Designing a minibinder against putative mutator protein MutT4 from Alphaproteobacteria

Target sequence: MTARPVLGAIAVLCEDINDAPHVLLVQRGKAPNAGFWGFPGGHVELGETASDAALRELHEETGLTAKAAGHLRNIDVIQRNSNGAVERHYLLVATLCTHPSGTLQAADDAADAAWIPVDALDTSDLKLLDQVAEVAREALARVRRTAPAAPAK

Starting binder sequence: DEEKEEKQRRFRRYLPMLARQAGNLKKKISGSPGEALPLLKIRRGEAEILLKNKNASDEDKKEVEKILDIIEVLEKEVEKRIEKKKKKEEKED

Folding the sequences together gives this model.
């Protein structure tokens, strides 16, 4: 039996709250990385696009729906044991999401879900999965590049 | 004008979200008080920003103060649970 890379999808959902950019994170409830915070996500199922999987997982884990707003990046997650053998291999496809709707409620395999200010990601004591702050900042930069002019104009 | 009214509507939409997120920390405090501290600090910071918002009415600010009161109670509970854990670990040494 030969292990294969697993295709995953994450939803990077952005929203301005109190005039500050936030991203939606979930706390993992299961090993590995129980207790760590990251973007909603999971496996891409047969017949889904990566963006459809991201939105489905967002809804399953948090109760929210959103609009896909483009591909952000691919993330290689490769973890090796002490012998150098590959223990886990994921390719995660990150989809930028905006315009959340619904009522936030952690569900399914998520132990918790919360809006987190992007500015707090580097200074908080939250346990974050790798690259969460970097991806959040990329998402914010993307949203700002494509946003209409400031409302006061 | 319409811009000020729109900012007040956005402010009022966010108050229930902040209250819900602060209140949801009770379960986390019971099971994992150390994990609740970073979230409580974030919610307090957001509440303090809302309290200083120039577009907030006096009634809105009273609601934010209620949220801050909840956060303060939860912070005291977390501190008690962390201190109790430390004393238990010291006795076992």
């Amino acid at each position: 039996m030969t292990a294969r890379p697993v295709l995953g999808a994450i939803a990077v959902l952005c929203e301005d709250i109190n005039d500050a950019p936030h991203v939606l994170l979930v706390q993992r409830g299961k090993a590995p990385n129980a207790g760590f915070w990251g973007f909603p996500g999971g496996h891409v199922e047969l017949g889904e696009t990566a963006s459809d999987a991201a939105l489905r997982e967002l809804h399953e884990e948090t109760g929210l729906t959103a609009k896909a707003a483009g591909h952000l990046r691919n993330i290689d997650v490769i973890q090796r044991n002490s012998n150098g053998a590959v223990e886990r291999h994921y390719l995660l496809v990150a989809t930028l999401c905006t315009h959340p709707s619904g009522t936030l409620q952690a569900a399914d395999d998520a132990a918790d879900a919360a809006w987190i200010p992007v500015d707090a990601l580097d200074t908080s004591d939250l346990k974050l999965l790798d690259q969460v702050a970097e991806v959040a900042r990329e998402a914010l930069a993307r949203v700002r590049r494509t946003a209409p002019a400031a409302p006061a104009k | 004008d319409e811009e000020k009214e729109e900012k007040q509507r956005r402010f009022r939409r966010y108050l229930p979200m902040l209250a819900r997120q602060a209140g949801n920390l009770k379960k986390k405090i019971s099971g994992s008080p150390g994990e609740a501290l970073p979230l409580l600090k974030i919610r307090r910071g957001e509440a303090e920003i809302l309290l200083k918002n120039k577009n907030a009415s006096d009634e809105d600010k009273k609601e934010v103060e209620k949220i801050l009161d909840i956060i303060e109670v939860l912070e005291k509970e977390v501190e008690k649970r962390i201190e109790k854990k430390k004393k238990k670990e010291e006795k076992e040494d």

Nothing here rests on binding measurements: every structure and outcome is a computed prediction.

Round 1. Is p.Phe11Asn + p.Leu50Met + p.Ala56Val an upgrade on the starting binder? Prediction: Yes, an upgrade, and it becomes the template, the best design so far. In helix 1, Asn11 brushes the target's Asn18 and Asp19, where phenylalanine had no steady contact. In helix 2, Met50 rests against target Asn18 as leucine did. Loop residue Val56 makes no lasting contact, but nearby Asn53 gains a hydrogen bond to target Asp19. Polar partners may suit this target loop, though no mutation is tested alone.

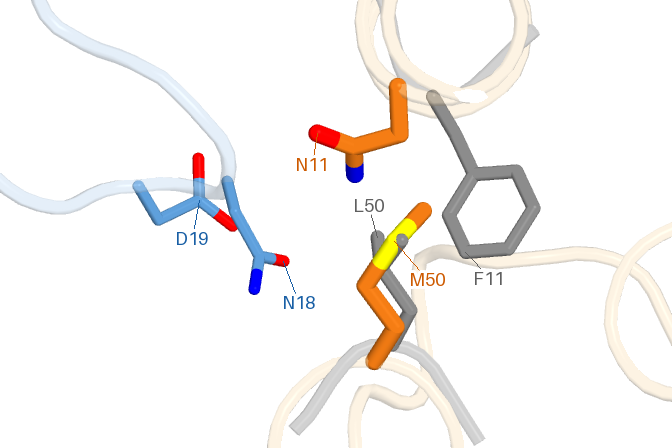
Binder mutations p.Leu50Met and p.Phe11Asn beside Asn18 and Asp19, with old side chains gray, new ones orange and target residues blue. Only one of the repeated predictions is pictured each time, with dashes for its possible hydrogen bonds; the text follows the consensus of the predictions, so the two can differ.

Round 2. Will the target be bound less tightly after p.Asn11His + p.Glu46Arg? Prediction: Yes, far less tightly, with no reliable binding arrangement. The template's Glu46, in helix 2, hydrogen-bonds to the target's Asn18 and His22 and lies against Pro117. Arginine is longer and oppositely charged, so it probably fits poorly, although His11 may contribute.

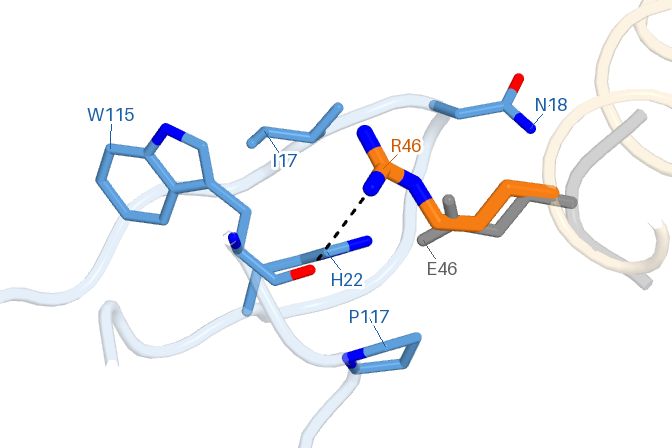
Mutation p.Glu46Arg near target Asn18, His22 and Pro117.

Round 3. Can p.Arg20Glu + p.Leu39Glu + p.Asn53His be regarded as beneficial for engaging the target? Prediction: No, it is detrimental. Leu39 in helix 2 nestles against the target's Trp37 and Leu126. Glutamate keeps only the Trp37 contact and brings a negative charge near target Asp112, a plausible source of repulsion. Binder positions 20 and 53 keep their contacts, while Ile42 loses target Ile116 and Glu46 loses its bond to target Asn18.

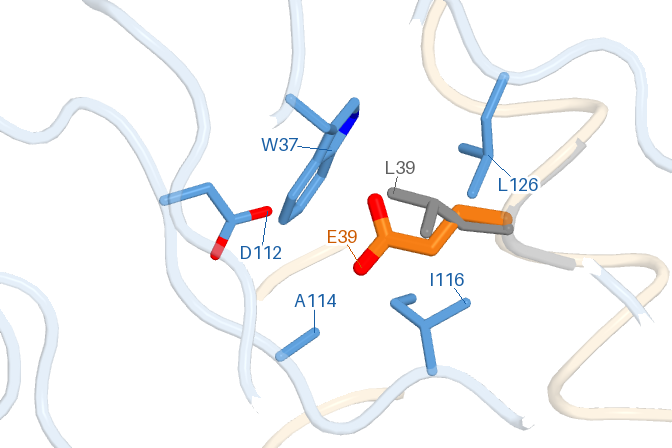
Mutation p.Leu39Glu with target Trp37, Asp112 and Leu126.

Round 4. Is p.Asn11Gln + p.Glu35Met an upgrade? Prediction: No, a downgrade. Gln11 grazes the same target loop as asparagine. In helix 2, Glu35 hydrogen-bonds to the target's Gln27, whereas methionine merely leans on target Gly35. Losing that polar link is the likelier cost, even with binder Ile49 settling against target Asn18.

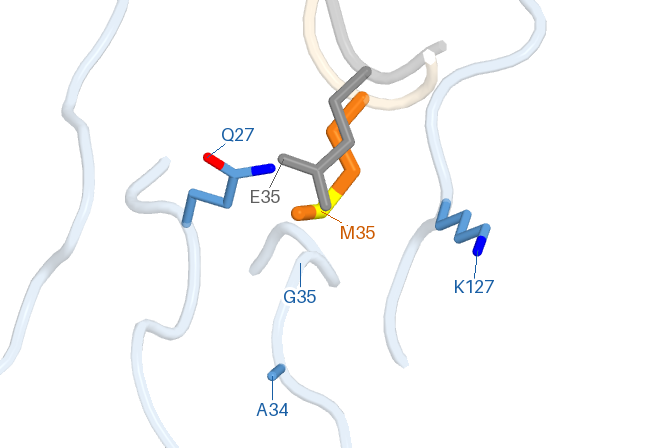
Mutation p.Glu35Met beside target Gln27 and Gly35.

Round 5. Does p.Arg10Tyr + p.Lys28Glu + p.Glu35Lys loosen the hold on the target? Prediction: Yes, greatly, and no dependable complex emerges. The template's Lys28, in helix 1, forms a salt bridge with the target's Asp112 and, like Glu35, hydrogen-bonds to target Gln27. Reversing both charges plausibly disrupts this patch, with Glu28 repelling the aspartate. Arg10 only skims target Asp19, so there is less to lose there.

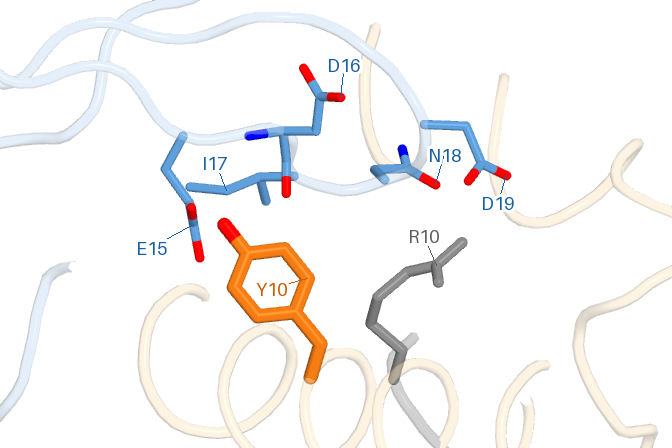
Mutation p.Arg10Tyr, laid onto the template's pose, near target Glu15, Asn18 and Asp19.

Round 6. Is p.Glu35Gln + p.Ile49Lys beneficial for engagement of the target? Prediction: Yes, it is beneficial, and this becomes the template. Gln35 keeps the hydrogen bond to the target's Gln27, suggesting that a negative charge is unnecessary here. In helix 2, isoleucine just reached target Asn18, while Lys49 also brushes Asp19 and Ala20, and its charge may suit the aspartate. Binder Gln21 loses its bond to the target's Trp115 backbone, so the contacts only partly explain the gain.

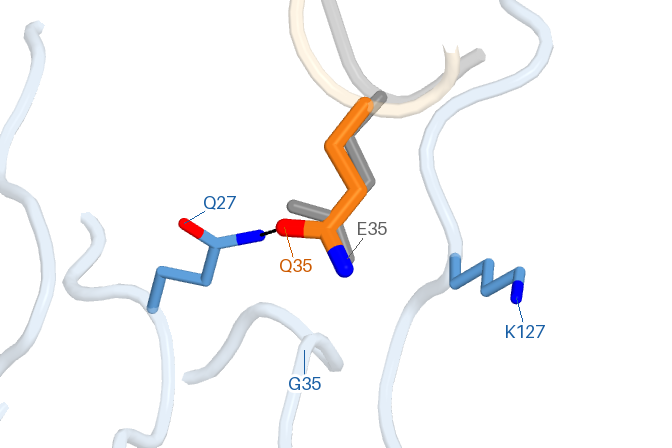
Mutation p.Glu35Gln with target Gln27, Gly35 and Lys127.

Round 7. Is p.Arg10Phe + p.Gln35Leu + p.Pro38Asp + p.Met50Leu an upgrade? Prediction: No, a large downgrade that leaves the binder's placement uncertain. Leucine cannot reproduce Gln35's hydrogen bond. Pro38 in helix 2 sits against the target's Asp125 and Leu126, where aspartate would meet a like charge and a greasy side chain. These seem likelier causes than replacing Arg10, which has no steady contact, or restoring the original Leu50.

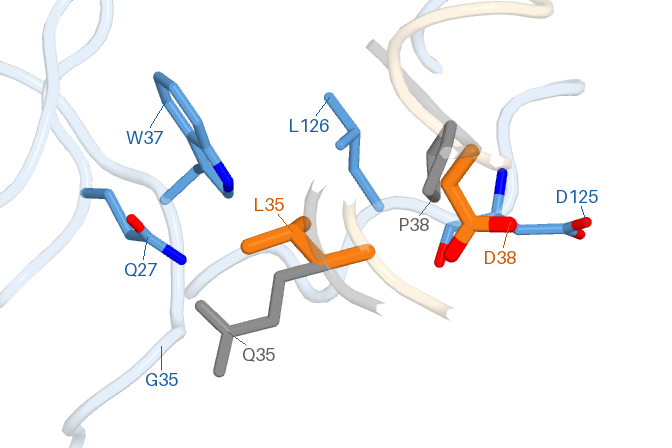
Mutations p.Pro38Asp and p.Gln35Leu near target Gln27, Asp125 and Leu126.

Round 8. Will the target be bound less tightly after p.Tyr14Arg + p.Leu39Ala? Prediction: Yes, less tightly. In helix 1, Arg14 lies against the target's Glu15 and Ile17 as tyrosine did, trading a hydrogen bond to Glu15 for a salt bridge. Ala39 keeps target Trp37 but no longer reaches Leu126. Binder Arg43 also leaves the target's Trp115 backbone and replaces Lys28 as the partner of target Asp112. The new charge pairs apparently cannot offset losing the ring and the leucine's bulk.

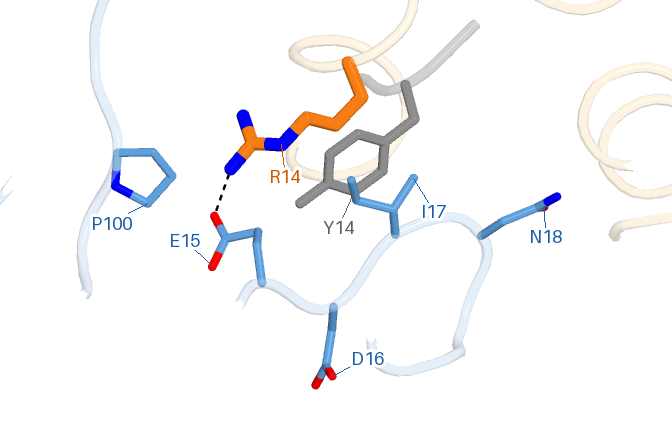
Mutation p.Tyr14Arg beside target Glu15 and Ile17.

Round 9. Can p.Arg10Lys + p.Pro16Gln + p.Met17Glu + p.Asn24Arg be regarded as beneficial? Prediction: Yes, it is beneficial, and all four helix 1 mutations enter the template. Two positions that lacked steady contacts now form salt bridges, Lys10 with the target's Glu15 and Arg24 with its Asp112. Position 17 moves from target Ile17 and Trp115 to Leu104. Gln16 has no stable partner, though removing proline may steady the helix. Binder Tyr14 gains target Asn18 and His22, while helix 2 sheds some packing, including Leu39 against target Leu126. The credit cannot be divided.

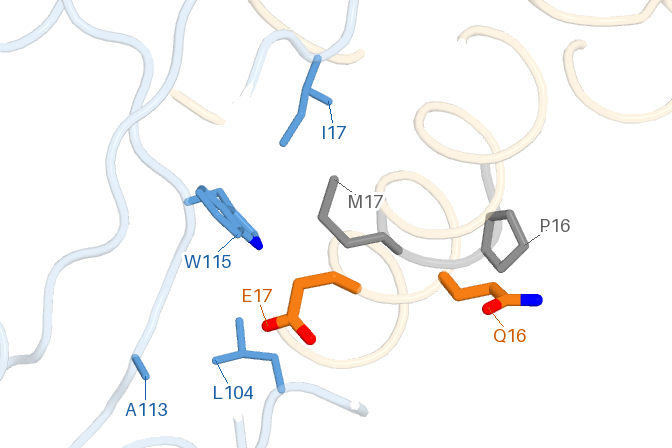
Mutations p.Met17Glu and p.Pro16Gln with target Ile17, Leu104 and Trp115.

Round 10. Is p.Gln21Leu + p.Glu46Tyr + p.Met50Pro an upgrade? Prediction: No, a severe downgrade, without a trustworthy docked structure. Bulky tyrosine is unlikely to reproduce Glu46's bonds to the target's Asn18 and His22. Proline may distort helix 2 where Met50 meets target Asn18. Gln21, in helix 1, has only faint contacts to give up, around target Ala113.

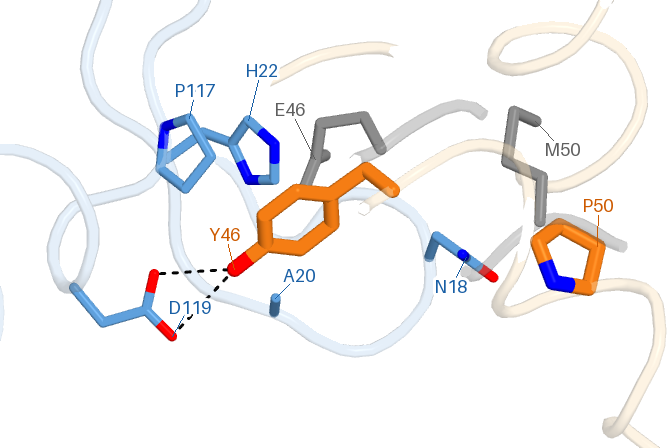
Mutations p.Glu46Tyr and p.Met50Pro near target Asn18, His22 and Pro117.

Round 11. Does p.Arg24Lys + p.Leu39Met + p.Lys49Leu weaken binding? Prediction: Yes, the target is held less tightly. Lys24 preserves the salt bridge to the target's Asp112, and Met39 adds target Ile116 and Leu126 to the Trp37 contact. However, Leu49 gives up lysine's hydrogen bond to the target's Asn18 backbone, and binder Tyr14 loses target His22. These losses may outweigh the extra packing.

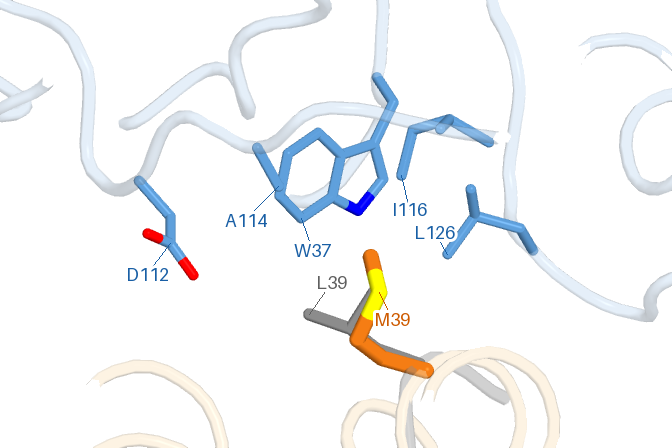
Mutation p.Leu39Met among target Trp37, Ile116 and Leu126.

Round 12. Does p.Asn11Ala + p.Arg20Lys + p.Arg43Phe + p.Met50Lys benefit engagement of the target? Prediction: No, it is strongly detrimental. In the template, Asn11 and Arg43 (helix 2) hydrogen-bond to the target's backbone at Asn18 and Trp115, respectively. Their nonpolar replacements cannot, which probably matters most. Lys20 drops a faint contact with target Thr103, and binder Lys10 loses target Glu15. A hydrogen bond from Lys50 to target Asn18 and new salt bridges elsewhere do not compensate.

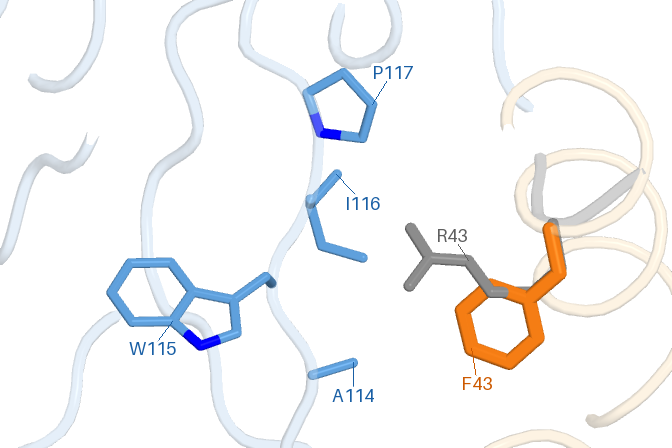
Mutation p.Arg43Phe beside target Ala114, Trp115 and Ile116.

Round 13. Is p.Asp69Ala + p.Lys91Leu an upgrade? Prediction: No, more of a sidegrade, so the template stays. Both positions lie in helix 3 and have no steady contact with the target before or after, which fits the lack of effect.

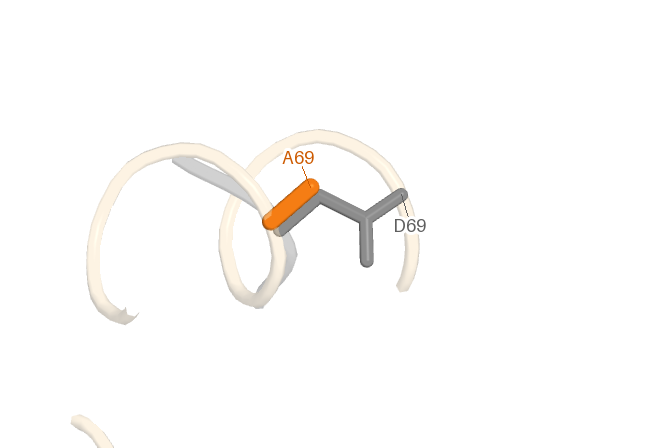
Mutation p.Asp69Ala, with no target residue close enough to draw.

Round 14. Will the target be bound less tightly after p.Tyr14Met + p.Gln35Lys + p.Leu39Ile + p.Ile42Val? Prediction: Yes, less tightly. Met14 still touches the target's Ile17 and His22, but loses tyrosine's hydrogen bond to His22 and its contacts with Asn18 and Trp115. Lys35 exchanges the bond to target Gln27 for contact with Gly35. In helix 2, Ile39 gains target Leu126, while the shorter Val42 keeps target Pro117, Ala120 and Leu126 but loses Ser124. The cost may be spread across several sites.

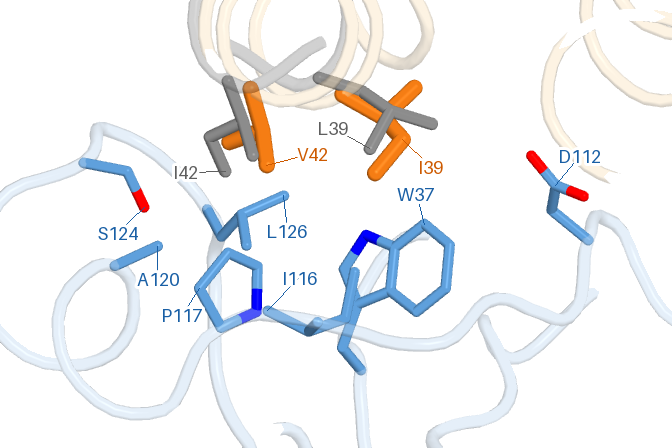
Mutations p.Ile42Val and p.Leu39Ile with target Trp37, Pro117, Ala120, Ser124 and Leu126.

Round 15. Can p.Arg24Leu + p.Glu46Asn + p.Asn55Ser be regarded as beneficial? Prediction: No, it is highly detrimental. Leu24 forfeits the salt bridge to the target's Asp112. Asn46 still bonds to target His22 but loses Asn18 and Pro117, perhaps because it is shorter. Loop residue Ser55 drops a slight contact with target Asp19. Binder Tyr14 also loses target Asn18 and His22, and new salt bridges from binder Lys7 and Arg13 do not make up the difference.

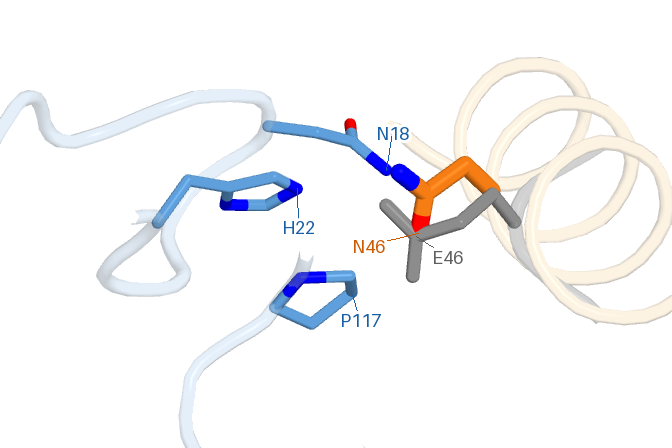
Mutation p.Glu46Asn with target Asn18, His22 and Pro117.

Round 16. Is p.Asn11Leu + p.Arg20Met + p.Glu46Asp + p.Lys49Leu an upgrade? Prediction: No, a major downgrade. Asp46 keeps the charge but only grazes the target's Asn18, His22 and Pro117, suggesting that reach matters. Leu11 and Leu49 touch target Asn18 without their predecessors' hydrogen bonds to its backbone. Met20 stays peripheral, and binder Tyr14 again loses its bond to target His22.

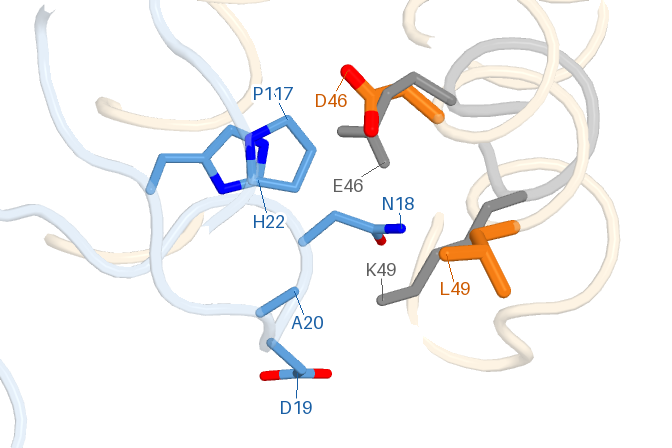
Mutations p.Glu46Asp and p.Lys49Leu near target Asn18, His22 and Pro117.

The best design overall comes from round 9 and also carries the mutations of rounds 1 and 6. It is predicted to be far better than the starting binder, with a confidently modelled interface.

Final binder sequence: DEEKEEKQRKNRRYLQELARQAGRLKKKISGSPGQALPLLKIRRGEAEKMLKNKNVSDEDKKEVEKILDIIEVLEKEVEKRIEKKKKKEEKED

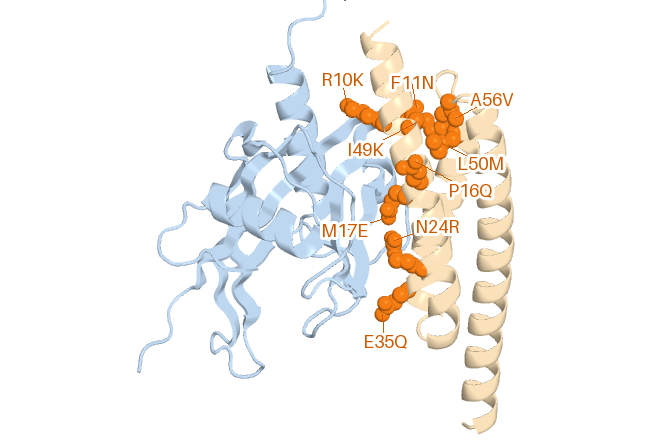
The whole final complex, with the target pale blue, the binder pale orange and side chains that differ from the start as orange spheres.

The predictions favor a binder that surrounds the target's Asn18, Asp19 and His22 with hydrogen-bonding partners: Asn11, Tyr14, Glu46, Lys49 and Asn53, with Met50 packed alongside. Every variant replacing Glu46 fares far worse, though each carries other mutations too. Positive side chains at binder positions 10 and 24 suit target Glu15 and Asp112, Gln35 suits target Gln27, and Arg43 suits the target's Trp115 backbone. Nonpolar Pro38, Leu39 and Ile42 cover the patch around target Trp37, Pro117, Ala120 and Leu126.

The predictions disfavor acidic residues at binder positions 28, 38 and 39, near the target's aspartates, as well as proline at 50 and smaller side chains at 39 or 42. They also argue against swapping the hydrogen-bonding residues for greasy ones, even when the variant gains contacts elsewhere.